Scientist: The target is an anti-sigma factor antagonist from unclassified Candidatus Omnitrophota, possibly a single domain: MKIQMTNQGDVSVVELEGELDFHSSPELRSRLGELASKQAPKILIDLKKVGYMDSSGIATFVEAFQKTKRYHGRLILADLTPAVRGIFEIAKLESIFEIATDQDEAMNRFAGKN

The starting nanobody, numbered sequentially, is: QVQLVESGGGLVQPRGSLRLSCAASGFTGIILLMSWYRQAPGKEREMVSTILILIGEPNYSDSVKGRFTISRDNAKNTVYLHMNSLKPEDTAVYYCNAFGRGPLPWGQGTQVTVSS

The predicted pose of the binder on its target:
Amino acid sequence: MKIQMTNQGDVSVVELEGELDFHSSPELRSRLGELASKQAPKILIDLKKVGYMDSSGIATFVEAFQKTKRYHGRLILADLTPAVRGIFEIAKLESIFEIATDQDEAMNRFAGKN
Amino acid sequence: QVQLVESGGGLVQPRGSLRLSCAASGFTGIILLMSWYRQAPGKEREMVSTILILIGEPNYSDSVKGRFTISRDNAKNTVYLHMNSLKPEDTAVYYCNAFGRGPLPWGQGTQVTVSS
Repeated sequence: MKIQMTNQGDVSVVELEGELDFHSSPELRSRLGELASKQAPKILIDLKKVGYMDSSGIATFVEAFQKTKRYHGRLILADLTPAVRGIFEIAKLESIFEIATDQDEAMNRFAGKN
Repeated sequence: QVQLVESGGGLVQPRGSLRLSCAASGFTGIILLMSWYRQAPGKEREMVSTILILIGEPNYSDSVKGRFTISRDNAKNTVYLHMNSLKPEDTAVYYCNAFGRGPLPWGQGTQVTVSS
């Protein structure tokens, strides 16, 4: 699992590549936890290069979502692959997470555009 | 009021077994994910096992795979952690966590101590 973190304005951009499972989740949990501890107002997680995700990966996003919601921050998942999108649909997670088609749509939402 | 209540912890000898329970009460929403975490003294809380409720597929950390089994009873809004072949390094406070539609706080935890 490769994790690339950058900032675009006040948006913390987290780009992931590879498989998100119990082996890779601890590092991701730590990195997202750091953003939440600093109360990052806007977190974008780009999943374009994530071809596999299990429940440990989902639980990691759940924890980050719960933490950001406590300080009224916003977390958007973007660019879900068909495999990951399928899991989210079956598990009914798309009704809870904010999901954008790509980074551009996510940035528009953060800027207040619908 | 919404509560997650862990129970079933205790003192056990190495290679022993325990069954932990996590019961959700007062929750009117839909639970989509339930997880077990543990925290040993001086260490960070770590994920042990998870289950996506609607899919029914469990996952485990390498440290417990083959020894622990997560299961659920949807009629009782309860998740279990069946712990076998316990080792001293399994000593920790075990917490359950749930996620879904509606607020779901962490539980208080249940102590598991594996003595030598």

How does it sit?

Colleague: It lies against a largely helical face. CDR1's L32 and CDR3's F99 meet a hydrophobic patch around target L93 and I96, CDR2 covers target S55, I58, I90 and A91, and the framework reaches target F22. All structures and outcomes here come from computer prediction, not experiment.

Scientist: What does L32Y+P58K do in the first round?

Colleague: It ranks better and becomes the parent sequence. Y32 keeps leucine's contacts with target K92, L93 and I96, while CDR2's K58 grazes target S55. Binder E57 gains a hydrogen bond to that serine's backbone, and L52 takes over target A91 from L54. Either substitution could be responsible.

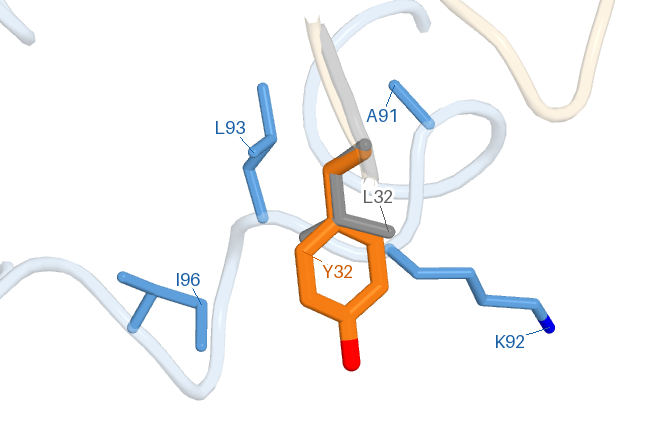
L32Y beside target K92, L93 and I96, with the old side chain gray, the new orange and target residues blue. Here and below, any dashes link polar atoms that lie close in one sampled model; the text counts only contacts that most of the models share.

Scientist: And T50S+I55V, in CDR2?

Colleague: The modelled interaction gets weaker. S50 still hydrogen-bonds to target S55 and V55 still touches target I90, so the contacts don't explain it. Each side chain loses a carbon, perhaps loosening the packing.

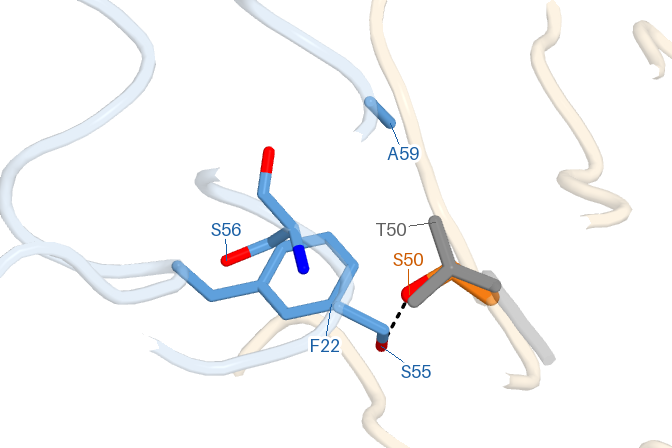
T50S near target F22, S55, S56 and A59.

Scientist: What about I55L+F99K?

Colleague: It is predicted to be severely damaging, and no reliable pose emerges. Binder F99 sits among target V62, F65, L93, I96 and F97, where burying a charge is probably costly, though I55L may contribute.

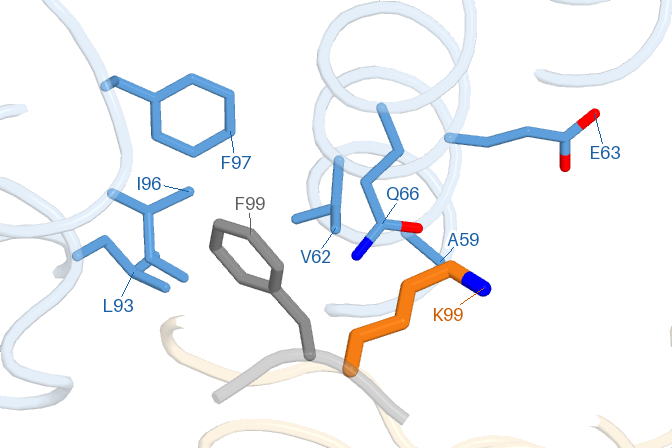
F99K among target V62, L93, I96 and F97.

Scientist: How does L33F+L52Y fare?

Colleague: It ranks far worse, with no dependable placement. In the parent sequence, both leucines touch target I58, with L33 also reaching V62 and L52 reaching I87 and A91. Two aromatic rings may crowd that surface.

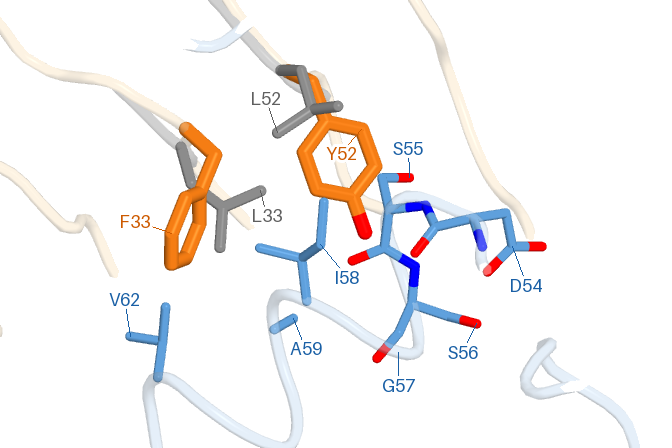
L33F+L52Y laid onto the earlier pose, near target S55, I58, A59 and V62.

Scientist: And L52I+E57Q?

Colleague: It is markedly inferior by the score. I52 loses target I58 and I87, and Q57 loses glutamate's hydrogen bond to the target S55 backbone, though binder N59 gains one. CDR1 sheds contacts too. Side-chain shape may matter at 52, beyond hydrophobicity.

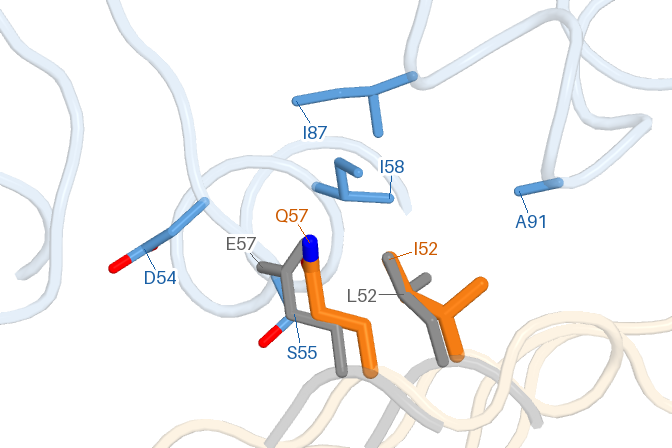
L52I+E57Q near target D54, S55, I58 and I87.

Scientist: What happens with L52P+K58P?

Colleague: The pair is predicted to impair binding greatly, leaving the pose uncertain. P58 merely restores the starting residue, so suspicion falls on P52, which constrains the backbone and probably cannot reach target I58 and I87 as leucine does.

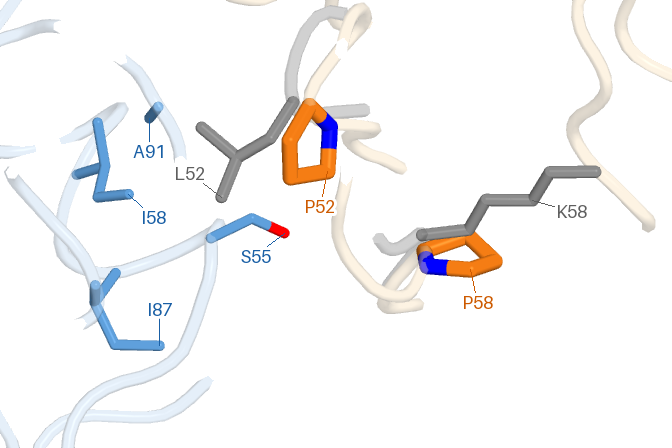
L52P+K58P near target S55, I58, I87 and A91.

Scientist: Then L52N+G100A?

Colleague: This ranks far worse, without a trustworthy pose. Asparagine brings a polar amide to L52's mostly hydrophobic site. CDR3's G100 has no steady contact, but alanine could alter the loop's shape.

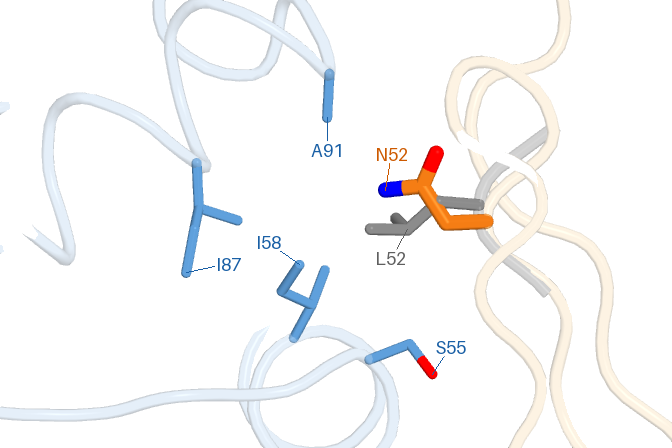
L52N near target S55, I58, I87 and A91.

Scientist: What of F99Y+R101G, in CDR3?

Colleague: It is inferior by the score. Y99 keeps target V62, F65 and I96 but loses L93 and F97, perhaps because its hydroxyl suits the oily patch poorly. G101 gives up arginine's faint contact with target S95 and I96, while binder P103 picks up target Q66.

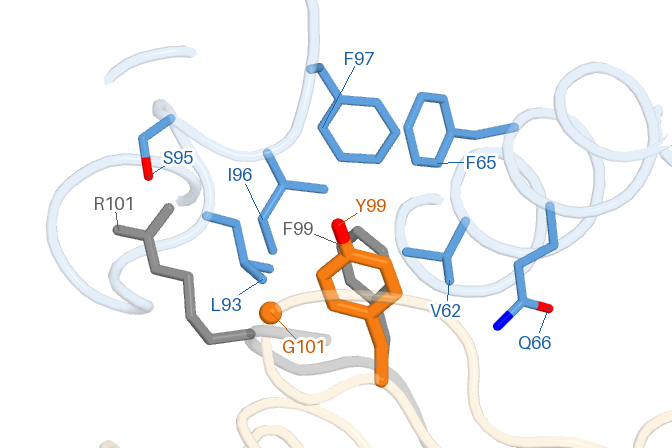
F99Y+R101G near target V62, F65, L93, S95, I96 and F97.

Scientist: And L52V+I55W?

Colleague: The modelled interaction gets much weaker. The shorter V52 retains only target A91, losing S55, I58 and I87. W55 adds target A91 to its I90 contact, apparently without compensating.

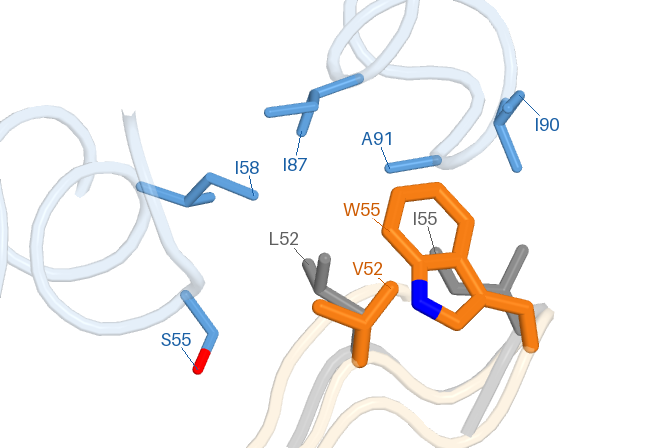
L52V+I55W near target I58, I87, I90 and A91.

Scientist: How about N59H+F99L?

Colleague: It is predicted to be advantageous and becomes the parent sequence. CDR2's H59 preserves asparagine's packing on target F22 and D54 and its hydrogen bond to S55. L99 keeps target V62, I96 and F97 but releases F65 and L93. Binder P103 now meets target F65 and Q66, and binder L104's backbone hydrogen-bonds to Q66. The smaller leucine may let CDR3 settle closer, though neither substitution is tested alone.

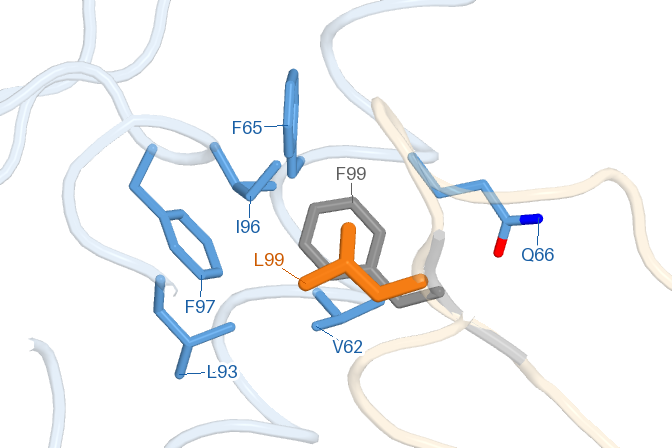
F99L among target V62, F65, Q66, I96 and F97.

Scientist: What follows from Y32H+L99S?

Colleague: It ranks far worse, and the nanobody sits differently. H32 leaves target K92, L93 and I96 for V62, E63 and Q66, while S99 only brushes target S55, I58 and A59. Both positions plausibly lose their hydrophobic grip.

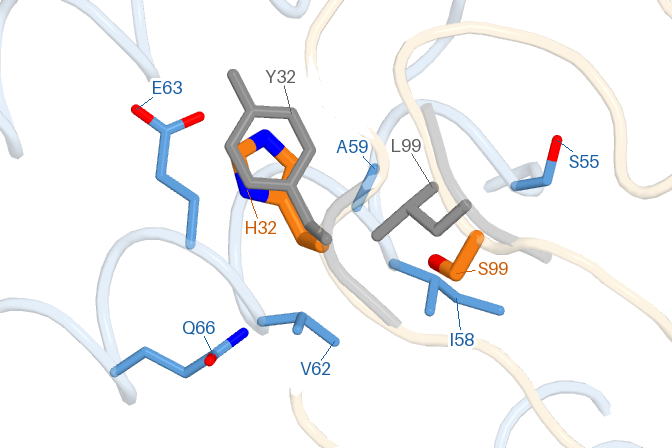
Y32H+L99S near target A59, V62, E63 and Q66, with the old binder laid onto the new pose.

Scientist: And L33I+P103Y?

Colleague: The combination is predicted to be highly damaging. In a different pose, I33 trades target I58 and A59 for V62, and Y103 has none of proline's contacts with target F65, Q66 and K69. Proline's rigidity may help shape CDR3.

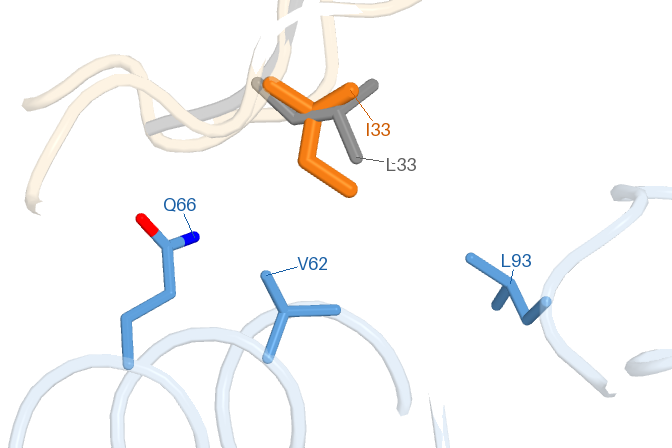
L33I near target V62, Q66 and L93, with the old binder laid onto the new pose.

Scientist: What does T50I+R101L give?

Colleague: A design far inferior by the score, also docked differently. I50 cannot make threonine's hydrogen bond to target S55 and ends up on target I96. L101 loses arginine's marginal I96 contact. What drives the move is unclear.

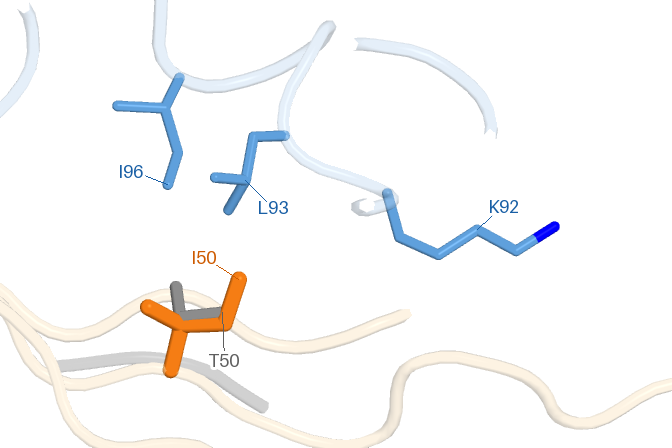
T50I near target K92, L93 and I96, with the old binder laid onto the new pose.

Scientist: And L52Y+I55T?

Colleague: It is predicted to impair binding severely, with no convincing pose. Tyrosine may fit poorly against target I58, and threonine offers target I90 a smaller, more polar partner than isoleucine.

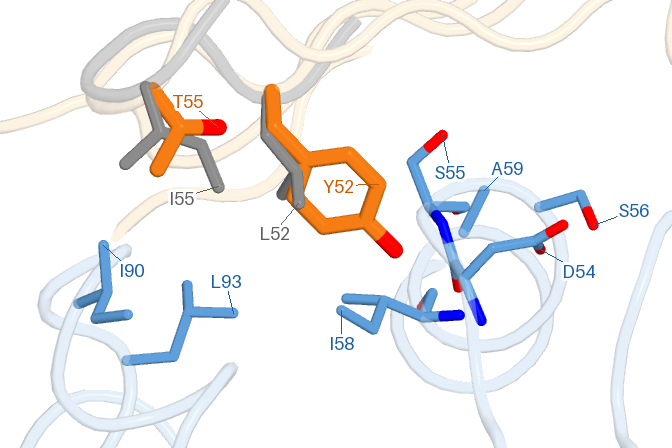
L52Y+I55T laid onto the earlier pose, near target S55, I58 and I90.

Scientist: What about L33I+T50M?

Colleague: It ranks far better and becomes the parent sequence. The pose shifts, taking I33 from target I58 and A59 to L93 and I96. M50 gives up the hydrogen bond to target S55 but lies across S55, A59 and V62. Framework M47 gains target V62 and a backbone hydrogen bond to E63, while binder Y37 and R45 lose hydrogen bonds. Long, flexible methionine may fill space that threonine and isoleucine cannot. Since L33I also appears in a poor design, its effect may depend on its partner.

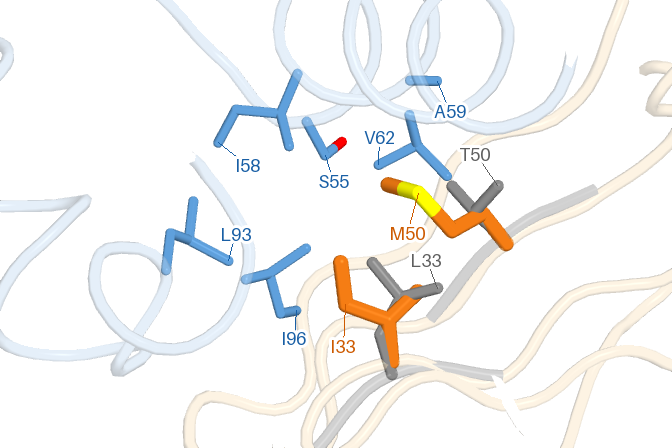
L33I+T50M near target S55, A59, V62, L93 and I96, with the old binder laid onto the new pose.

Scientist: How does M50F+L52Y do?

Colleague: It is predicted to be very damaging, and no pose is reliable. A rigid ring may not follow the target's helix from S55 to V62 as methionine does, but L52Y already accompanies other large losses.

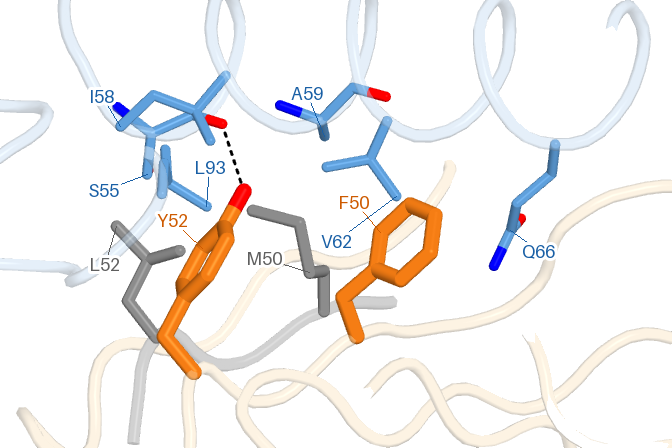
M50F+L52Y near target S55, I58, A59 and V62.

Scientist: And Y32F+L52K?

Colleague: This ranks far worse, with the placement again uncertain. F32 removes only a hydroxyl from the ring against target K92, S95 and I96. K52 puts a charge beside target I58, the likelier problem.

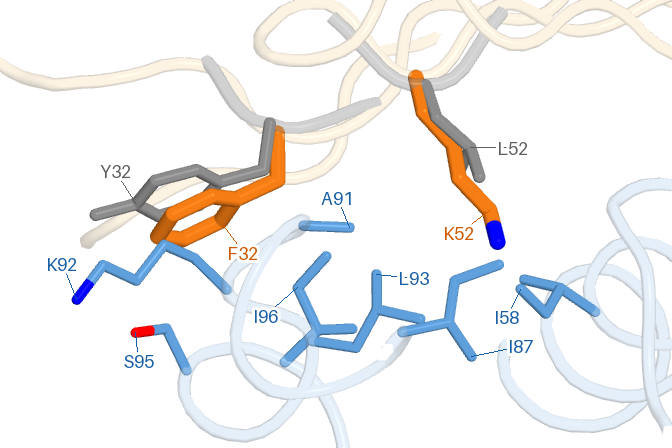
Y32F+L52K laid onto the earlier pose, near target I58, K92, S95 and I96.

Scientist: What happens with L52Y+R101I?

Colleague: The modelled interaction gets much weaker. Y52 keeps target I58 and hydrogen-bonds to the backbone of S55 and A59, while I101, like arginine, just skims target S95. However, binder Y32, I33 and M47 lose target S95, L93 and V62 respectively, and binder R45 nears the like-charged target R70. Accommodating tyrosine seems to disturb the wider interface.

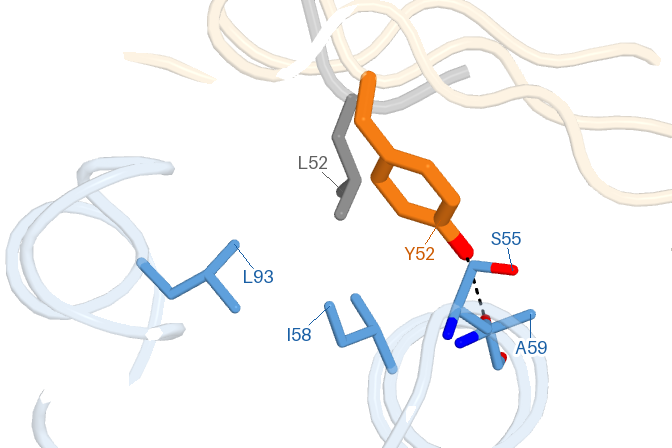
L52Y near target S55, I58, A59 and L93.

Scientist: Which design is best overall?

Colleague: The one carrying L32Y+L33I+T50M+P58K+N59H+F99L, which ranks far better than the start and has a confidently predicted interface: QVQLVESGGGLVQPRGSLRLSCAASGFTGIIYIMSWYRQAPGKEREMVSMILILIGEKHYSDSVKGRFTISRDNAKNTVYLHMNSLKPEDTAVYYCNALGRGPLPWGQGTQVTVSS

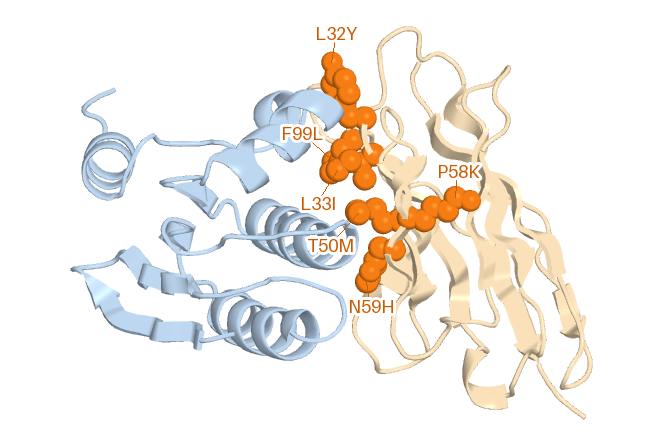
The final complex, with the target pale blue, the binder pale orange and side chains differing from the start as orange spheres.

Scientist: So what does this target want from a binder?

Colleague: The predictions favor well-fitted hydrophobic side chains. Binder Y32, I33 and L99 surround target I96, also reaching K92, L93 and F65 respectively. Methionines at 47 and 50 cover target A59 and V62, L52 meets target I58, and L54 and I55 together cover target I87, I90, A91 and K92. Polar groups complete the interface, with binder H59 hydrogen-bonding to target S56, N97 to target Q66, and the K58 backbone to target S55.

They also favor keeping leucine at binder 52, since every design replacing it ranks far worse, and avoiding polar or charged residues at 99. Designs that replace I55, R101 or P103 also lose ground. Because substitutions always come in pairs, each single-position preference remains an inference.